# Shaping an antibody against a Streptomyces anti-sigma factor antagonist

A valine at the end of a helix sits in the middle of our binding site, ringed by aromatic side chains from the starting antibody. It belongs to the target, an anti-sigma factor antagonist from Streptomyces. Every structure and binding outcome here is a computer prediction, and none comes from an experiment.

Target sequence: MAVAGGIDYDTCDTLQQTLEITDPSLPRVVVDMRQVTFMDSSGINVLLAAYRAHRGAGGWLRLAGTTGAALRALQIVGLDTVIDCHETVDQALRA

Starting antibody Fv: VH: QVQLVQSGAEVKKPGSSVKVSCKASGGTLSHYFVSWVRQAPGQGLEYLGWIFILADFAKYNEKFKGRVTITADKSTSTAYMELSSLRSEDTAVYYCARWQIPTPRKPSFEYWGQGTMVTVSS VL: DVVMTQSPLSLPVTLGQPASISCRSSQSLLDSDGDTYLYWFQQRPGQSPRRLIYKVSNRDSGVPDRFSGSGSGTDFTLKISRVEAEDVGVYYCMQQFQFPRTFGQGTKLEIK

Computed backbone of the complex, before any changes:
Amino acid sequence: MAVAGGIDYDTCDTLQQTLEITDPSLPRVVVDMRQVTFMDSSGINVLLAAYRAHRGAGGWLRLAGTTGAALRALQIVGLDTVIDCHETVDQALRA
Amino acid sequence: QVQLVQSGAEVKKPGSSVKVSCKASGGTLSHYFVSWVRQAPGQGLEYLGWIFILADFAKYNEKFKGRVTITADKSTSTAYMELSSLRSEDTAVYYCARWQIPTPRKPSFEYWGQGTMVTVSS
Amino acid sequence: DVVMTQSPLSLPVTLGQPASISCRSSQSLLDSDGDTYLYWFQQRPGQSPRRLIYKVSNRDSGVPDRFSGSGSGTDFTLKISRVEAEDVGVYYCMQQFQFPRTFGQGTKLEIK
């Protein structure tokens, strides 16, 4: 799943809907973060909620290609050690 | 304009627990991070962890793993830090601080509470 | 954890003279976004810490222009061009490059 642009209060509802579990028998997603330019507390909230939902359903949520200000946001709060982060989508799928 | 007001000083016995509060006035905590930092007498600053209040999600410094719990109450704009199994080396001033992830759209500010002295003695 | 090392730990300064405090990090604090996540805090006697400088060289609101920060990578400096009596206290560098936030040991600035 690919995400682009800034993830903030104005855009996070679309991301939240996109990350909803559509197949409860396969609650697994890789979020392609390569086009995400920044992320605020609203974006962090949506990622955490989706991470918890997938984990709670017996699956996983992983990030791929997080860079720049978006990676900075994760590192500042230490969520890069909680949510699996990989350089590429292929790496995240094989983890 | 935002002020963080912490609960009063505490004297505790070894092996007990302490819970320090941090209340925002003139502002809110719900969309912010609240960090807890301590300072033993005559020593430097030591980071305990934070809570992101909107998500009710906390992350702790591994050094304090299992002994620290950070919580919040959105309705009262109050964050809490509880430290268990207290020892004499836990004697310190405990500070809360509210901060946010900087973005291109907003300036980033950091506000600190006045500190809470916790003394652990027999 | 990123280790932050300050020198000197004690800095007696004559009133009106410059002061310089060094901070070194155990790894680069430069991020891929082009910013460096090094901060300076001041703690006056009996008070809570106050952020002075964010991202190496940017003064927070209300911080006098006699305070300046510089440096890159792993080596950073806080300078006070002309020390005033109100500058007495302990100065800390801090990194926000990776969790947890870590602080230097502190530099106690005193008037001779």

Antibody residues carry H: for the heavy chain or L: for the light chain, numbered sequentially along each. Target residues have no prefix, so our valine is Val77. The site also offers hydrophobic Ile44, Leu48 and Ile76, polar Ser41 and Asn45, and charged Asp40, Arg52 and Arg72. Each variant is built from the best design so far and compared with it.

## H:Leu54Gln

H:Leu54, in CDR-H2, rests against Asn45. Could I trouble you to assess whether glutamine makes a better or a worse binder?

Result: Neither; predicted binding stays comparable, and we keep leucine. Glutamine also lies against Asn45, suggesting that this contact does not require a hydrophobic side chain.

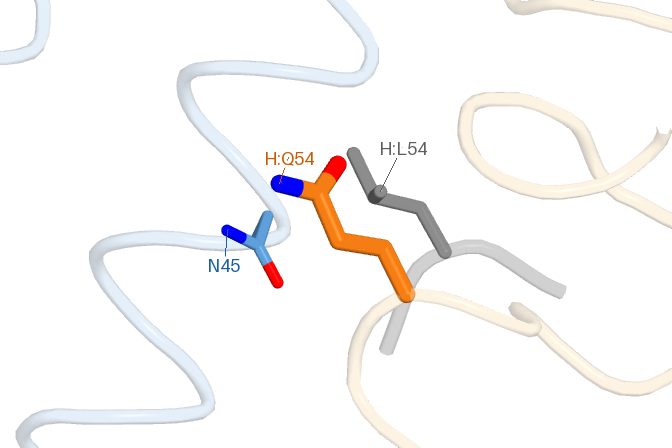
H:Leu54Gln beside Asn45, with the old side chain in gray, the new one in orange and the target in blue. Throughout, dashed lines are the polar contacts of just the one model drawn; the discussion ignores those that don't recur across predictions.

## H:Trp99Thr

H:Trp99, in CDR-H3, covers Ile76 and Val77. True or false: threonine here would favor binding.

Result: False; it is predicted to disfavor binding, so tryptophan stays. The variant has no reliable modelled pose, but threonine is plausibly too small to cover this hydrophobic pair.

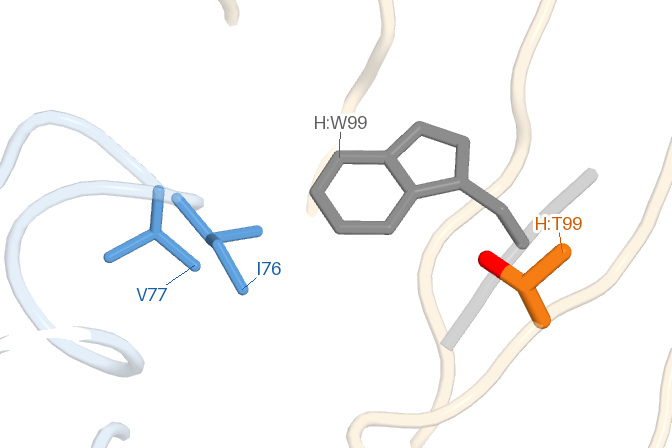
H:Trp99Thr with Ile76 and Val77.

## L:Tyr37Trp

L:Tyr37, in CDR-L1, lies against Arg72. Should a change to tryptophan be avoided?

Result: No, it boosts predicted binding and is carried forward. Tryptophan touches both Arg72 and Ile76, while H:Trp50 picks up Leu79. The larger ring system probably covers more of this helix face.

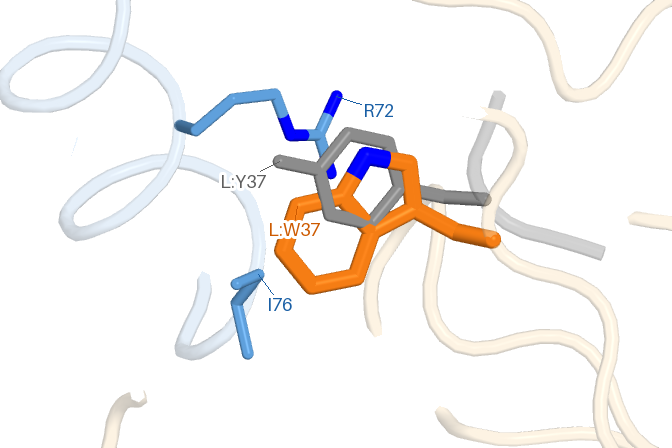
L:Tyr37Trp with Arg72 and Ile76.

## H:Phe57Arg + H:Thr103Leu + L:Phe99Met

H:Phe57 in CDR-H2 contacts Leu48, Arg52 and Leu79. H:Thr103 in CDR-H3 meets Phe38 and Asp40, and L:Phe99 in CDR-L3 meets Val77 and Gly78. How would you tag this variant: better, worse or tie?

Result: Worse, by a wide predicted margin, and all three changes are dropped. The antibody cannot be placed with confidence. Putting arginine near Arg52 may cause repulsion, but this variant cannot separate the three effects.

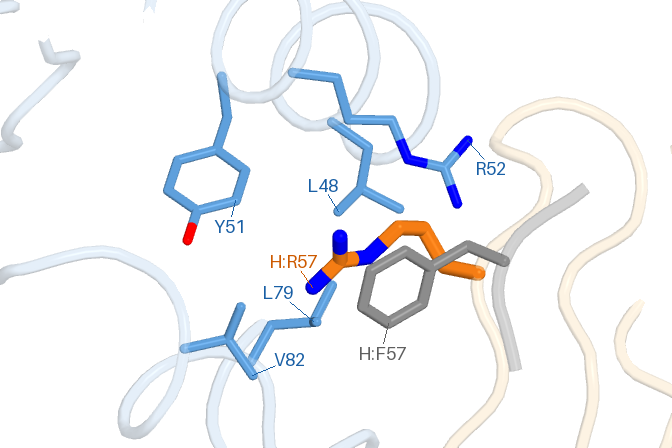
H:Phe57Arg, overlaid on the earlier design's pose, with Leu48, Tyr51, Arg52, Leu79 and Val82.

## H:Phe33Tyr + H:Ile53Leu + H:Ile101Leu

H:Phe33 in CDR-H1 touches Ser41 and Val77, H:Ile53 in CDR-H2 has no consistent target partner, and H:Ile101 in CDR-H3 touches Ile44, Ala73 and Val77. If these changes were made, would binding suffer?

Result: No, predicted binding would actually improve greatly, and all three are carried forward. H:Tyr33 keeps Val77, H:Leu53 grazes Asn45, and H:Leu101 settles against Asp40, Ala73 and Ile76. H:Trp99 loses Ile76, but H:His31 gains contact with Tyr9 and backbone hydrogen bonding to Ser42. Small differences in shape may let the loops seat better, though no single change can take the credit.

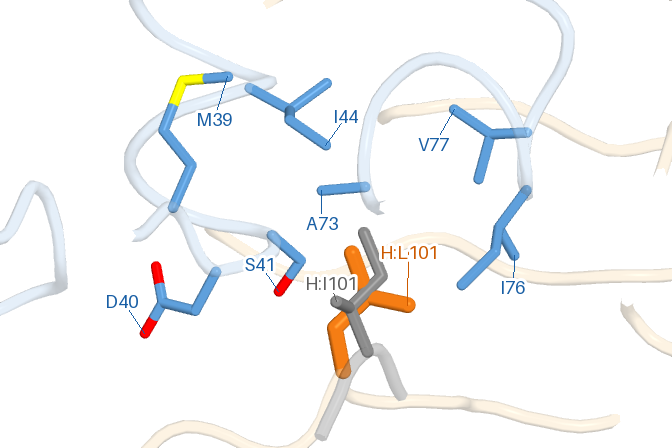
H:Ile101Leu among target residues including Asp40, Ile44, Ala73, Ile76 and Val77.

## H:Phe52Gln

H:Phe52, in CDR-H2, nestles among Ser41, Ile44, Asn45, Leu48 and Val77. Does glutamine weaken binding?

Result: Yes, the predicted loss is large, and phenylalanine stays. Glutamine only brushes Ser41 and Asn45, and CDR-H1 loses backbone hydrogen bonds to Ser42 and Asn45. A flexible amide probably cannot replace a ring that bridges hydrophobic residues on neighbouring helices.

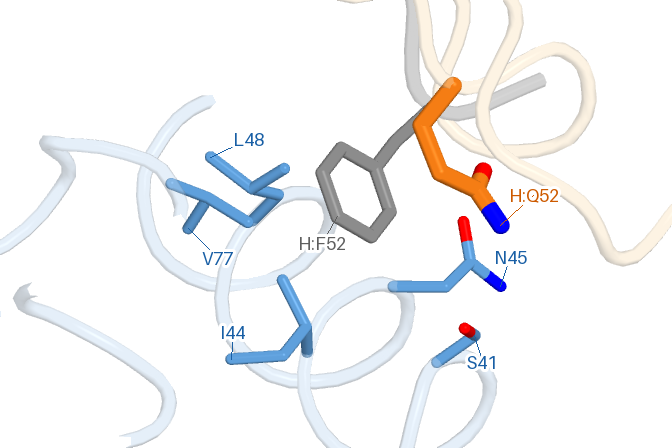
H:Phe52Gln with Ser41, Ile44, Asn45, Leu48 and Val77.

## H:Phe52His + H:Leu54Tyr + L:Asp33Lys

H:Phe52 occupies that same patch, H:Leu54 touches Asn45 and hydrogen-bonds to it through its backbone, and L:Asp33 in CDR-L1 skims Gly68 and Ala69. Would you judge this variant a better or a worse binder?

Result: A far worse binder in the prediction, so we set it aside. No trustworthy pose emerges. Histidine may be too small and polar to replace H:Phe52, although either companion change could also contribute.

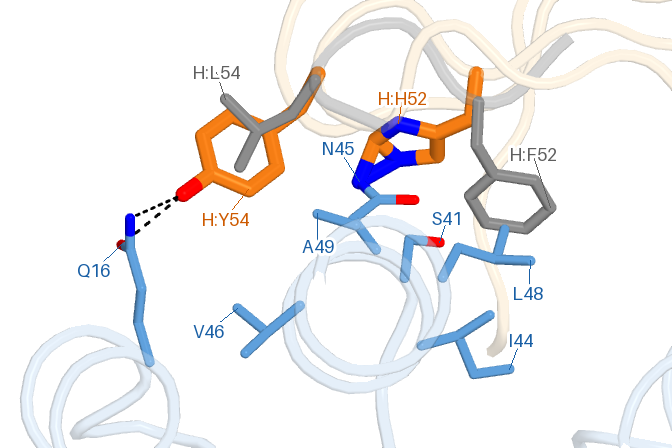
H:Phe52His + H:Leu54Tyr near target residues including Ser41, Ile44, Asn45 and Leu48.

## H:Tyr33Phe + H:Leu101Ile + L:Trp37Tyr

H:Tyr33 touches Val77; H:Leu101 touches Asp40, Ala73 and Ile76; and L:Trp37 touches Arg72 and Ile76. True or false: restoring the starting residues here would favor binding.

Result: False; it strongly disfavors predicted binding and is not kept. H:Phe33 and H:Ile101 resume their former contacts, L:Tyr37 touches Arg72 and Ile76, and H:His31 loses Tyr9 and its backbone bonds to Ser42. H:Leu53 is still present, so it appears unable to sustain the earlier gains alone.

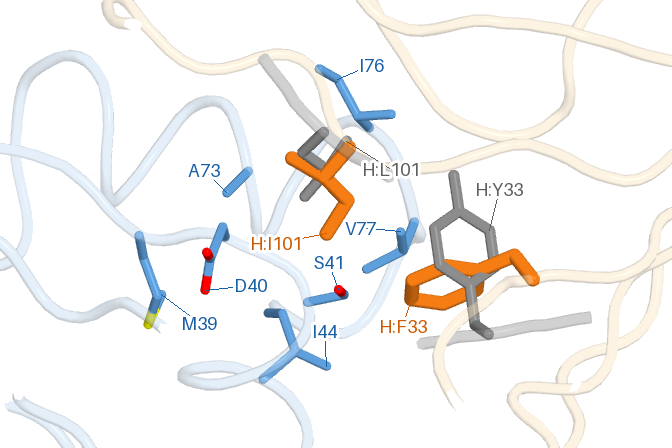
H:Leu101Ile + H:Tyr33Phe near target residues including Asp40, Ser41, Ala73, Ile76 and Val77.

## H:Leu101Asn

H:Leu101 spans from Asp40, in a target loop, to the helical Ala73 and Ile76. Should the similarly sized asparagine be avoided?

Result: Yes, predicted binding drops, and leucine stays. Asparagine makes only glancing contact with Ile76, and H:Thr103 loses Asp40. Because the two side chains branch alike, the loss of hydrophobic surface is the likely cause.

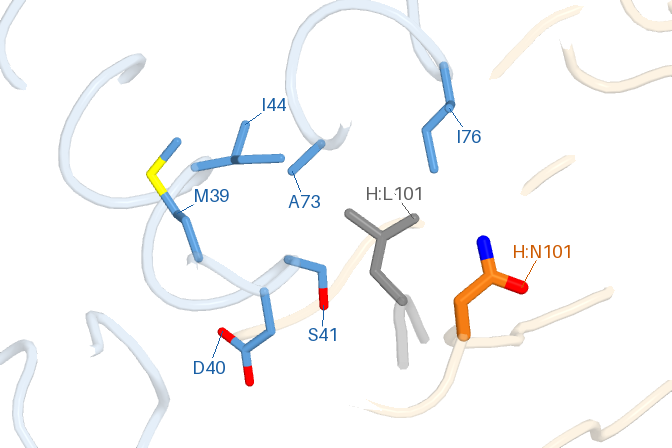
H:Leu101Asn near target residues including Asp40, Ala73 and Ile76.

## H:His31Met

H:His31, in CDR-H1, leans on Tyr9 and Ser42, and its backbone hydrogen-bonds to Ser41 and Ser42. Which tag fits methionine: better, worse or tie?

Result: A predicted tie, so histidine remains. Methionine preserves those contacts and adds a backbone hydrogen bond to Asn45. The position is probably tolerant because its hydrogen bonds come from the main chain, which both residues share.

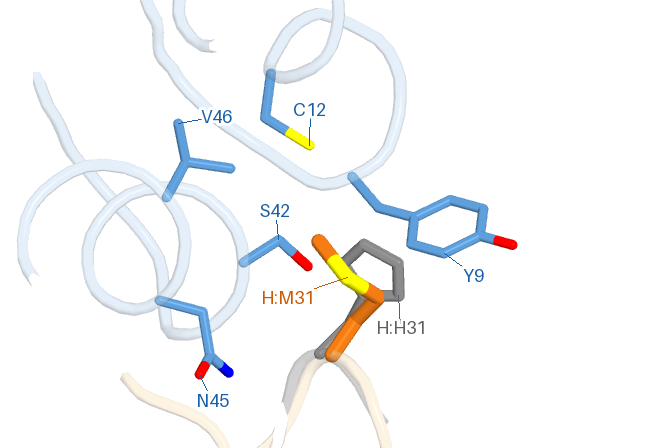
H:His31Met with Tyr9, Cys12, Ser42, Asn45 and Val46.

## H:Leu101Ala

Consider again H:Leu101, against Asp40, Ala73 and Ile76. If it were trimmed to alanine, would binding suffer?

Result: Yes, predicted binding would suffer badly, and we retain leucine. Alanine makes no lasting contact with the target, presumably because a methyl group cannot reach it. A salt bridge gained between L:Asp31 and Arg72 does not appear to compensate.

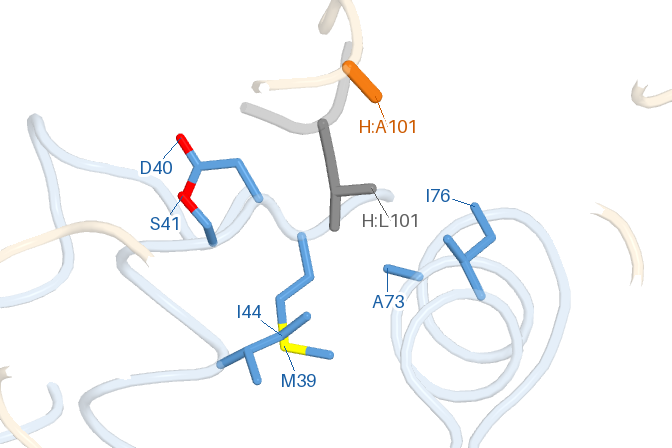
H:Leu101Ala with surrounding target residues including Asp40, Ile44, Ala73 and Ile76.

## H:Leu101Lys

The partners of H:Leu101 include acidic Asp40 as well as nonpolar Ala73 and Ile76. Does a positively charged lysine weaken binding?

Result: Yes, it sharply weakens predicted binding and is discarded. Lysine touches only Ala73 and forms no salt bridge with Asp40. It probably pays for partly burying its charge without finding a partner, a reminder that a nearby opposite charge does not guarantee pairing.

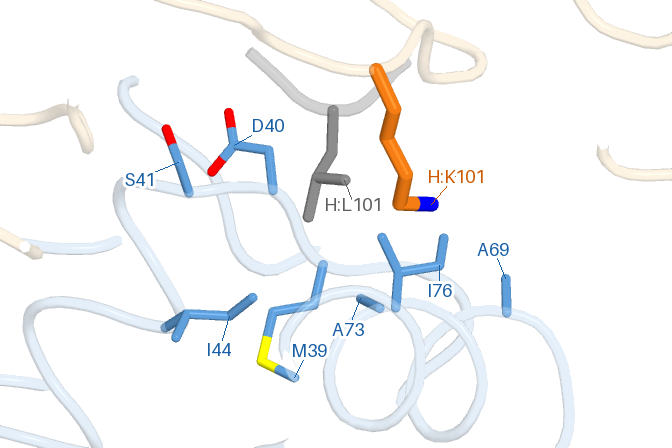
H:Leu101Lys near target residues including Asp40, Ala69, Ala73 and Ile76.

## H:Phe57Arg

In the best design so far, H:Phe57 lies against Leu48, Tyr51, Arg52 and Val82. Could you assess whether arginine, now on its own, makes a better or a worse binder?

Result: A much worse predicted binder, so phenylalanine stays. Again there is no dependable pose, and this time one change is sufficient. A likely explanation is that arginine gives up hydrophobic packing while bringing positive charge close to Arg52.

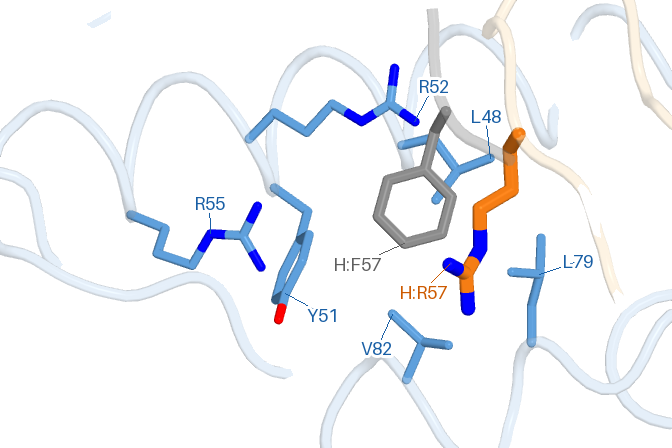
H:Phe57Arg with Leu48, Tyr51, Arg52, Arg55, Leu79 and Val82.

## H:Phe109Tyr

H:Phe109, in CDR-H3, has no persistent contact with the target. True or false: adding a hydroxyl to its ring would favor binding.

Result: True; predicted binding improves, and tyrosine is carried forward. It makes no regular target contact either, but H:Gln100 gains a hydrogen bond to Asp40. The change may adjust how the loop sits, though the contacts do not reveal how.

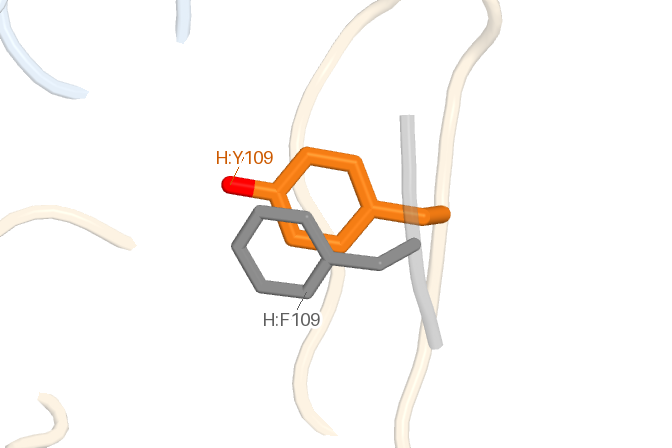
H:Phe109Tyr, with no target residue close enough to be drawn.

## H:Ser30Glu + H:Trp50Tyr + H:Phe57Glu

The backbone of H:Ser30, in CDR-H1, hydrogen-bonds to Asn45. H:Trp50, in CDR-H2, bonds to the Val77 backbone and touches Val77 and Leu79, while H:Phe57 meets Leu48, Arg52 and Val82. Is your tag better, worse or tie?

Result: Worse, with a large predicted loss, and nothing is kept. The pose is too uncertain to interpret. Glutamate might seem a good partner for Arg52, but lost ring packing could outweigh any attraction, and the other two changes may add to the cost.

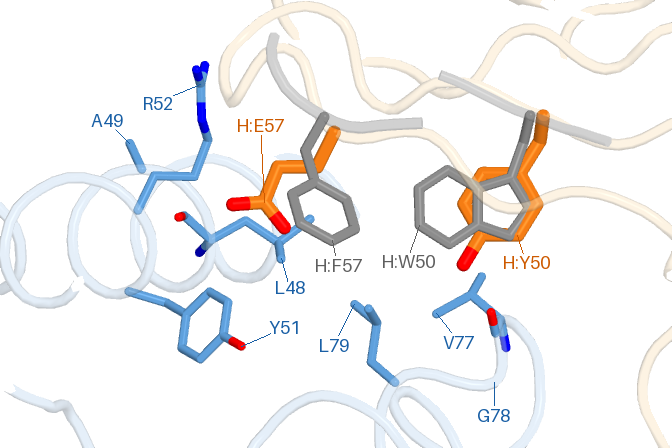
H:Phe57Glu + H:Trp50Tyr, overlaid on the earlier design's pose, near target residues including Leu48, Arg52, Val77 and Leu79.

## H:Phe52Leu + H:Pro102Leu + L:Trp37Asn

H:Phe52 contacts Ser41, Ile44, Asn45, Leu48 and Val77. H:Pro102 in CDR-H3 rests on Ile76, and L:Trp37 covers Arg72 and Ile76. If all three were changed, would binding suffer?

Result: Yes, it is expected to suffer severely, so the variant is dropped. H:Leu52 keeps only Ile44 and Asn45, H:Leu102 finds no stable partner, and L:Asn37 scarcely reaches Arg72 and Ile76. Packing thins at every changed position, so the blame may be shared.

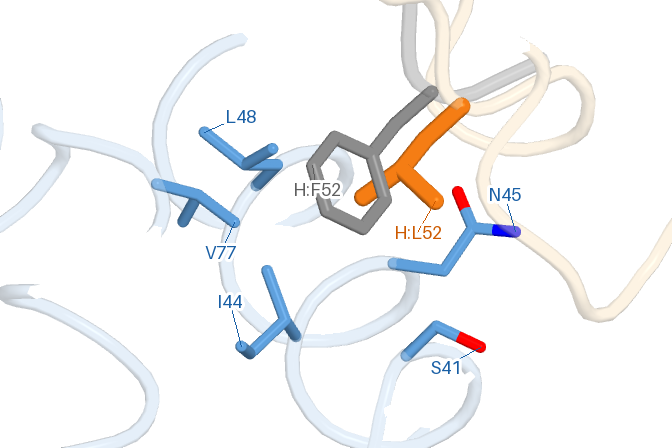
H:Phe52Leu with Ser41, Ile44, Asn45, Leu48 and Val77.

## H:Phe52Met

H:Phe52 links Val77 with the helix bearing Ser41, Ile44, Asn45 and Leu48. Does methionine, which is also hydrophobic, weaken binding?

Result: Yes, computed binding falls steeply, and phenylalanine stays. Methionine retains only Ser41, and the backbones of H:Tyr32 and H:Leu54 lose their hydrogen bonds to Asn45. Alongside the other replacements here, this suggests a need for both the hydrophobicity and the broad, flat shape of phenylalanine.

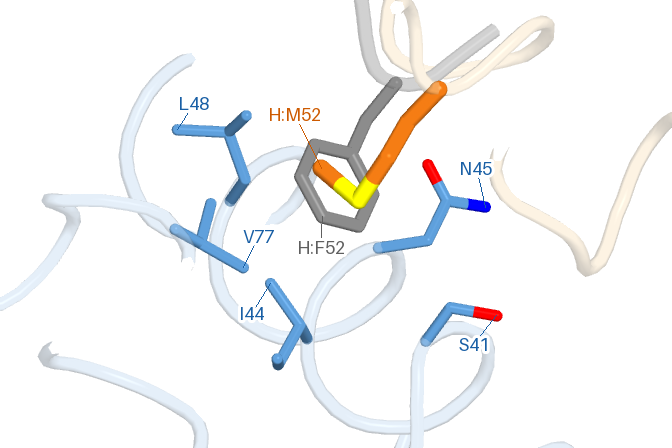
H:Phe52Met with Ser41, Ile44, Asn45, Leu48 and Val77.

## H:Trp50Tyr

H:Trp50 lies against Val77 and Leu79 and hydrogen-bonds to the Val77 backbone. Should tyrosine, another aromatic hydrogen-bond donor, be avoided?

Result: Yes, predicted binding drops, and we keep tryptophan. Tyrosine preserves the interactions with Val77 but loses Leu79, while H:His31 loses packing against Tyr9 and Ser42. The hydrogen bond alone seems insufficient, and the larger ring may also help seat CDR-H1.

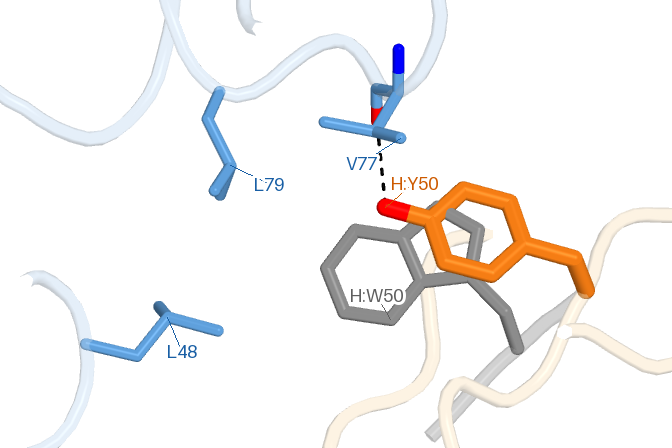
H:Trp50Tyr with Leu48, Val77 and Leu79.

## What this target wants from a binder

The best design overall carries H:Phe33Tyr + H:Ile53Leu + H:Ile101Leu + H:Phe109Tyr + L:Tyr37Trp. It is predicted to bind far better than the starting antibody, with a confidently modelled interface.

Final sequence: VH: QVQLVQSGAEVKKPGSSVKVSCKASGGTLSHYYVSWVRQAPGQGLEYLGWIFLLADFAKYNEKFKGRVTITADKSTSTAYMELSSLRSEDTAVYYCARWQLPTPRKPSYEYWGQGTMVTVSS VL: DVVMTQSPLSLPVTLGQPASISCRSSQSLLDSDGDTWLYWFQQRPGQSPRRLIYKVSNRDSGVPDRFSGSGSGTDFTLKISRVEAEDVGVYYCMQQFQFPRTFGQGTKLEIK

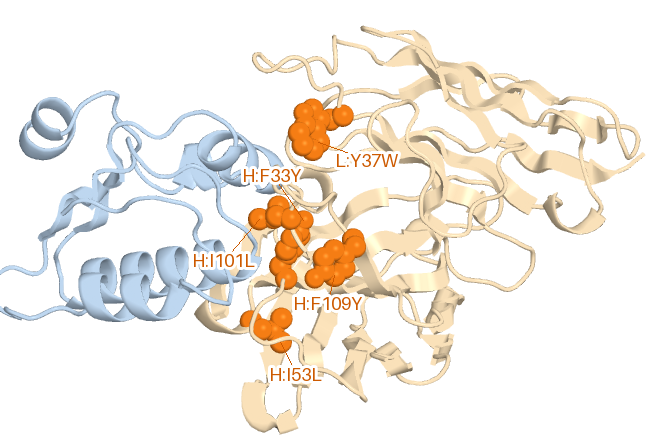
The whole final complex, with the target in pale blue, the antibody in pale orange and side chains that differ from the start as orange spheres.

The predictions favor broad aromatic cover over the target's helices. That means H:Phe52 between Ile44, Leu48 and Val77, H:Phe57 against Leu48, Arg52 and Val82, and tryptophan over tyrosine at both H:50 and L:37. At H:99, they prefer tryptophan to the small threonine.

At H:101, they favor leucine, a hydrophobic side chain long enough to span from Asp40 to Ile76. It arrives together with H:Tyr33 and H:Leu53, whose separate contributions remain unknown. H:Tyr109 appears to help indirectly.

Around this core, the modelled antibody meets Ser42 and Asn45 with backbone hydrogen bonds, and pairs H:Gln100 with Asp40 and H:Asp56 with Arg52. There is some freedom at this polar rim, where H:31 accepts methionine and, in the starting design, H:54 accepts glutamine.

The predictions argue against shrinking the core rings, trading them for flexible side chains, or placing a tiny, polar or charged residue at H:101. At both H:57 and H:101, they favor keeping the hydrophobic fit even though a charged target residue lies close by.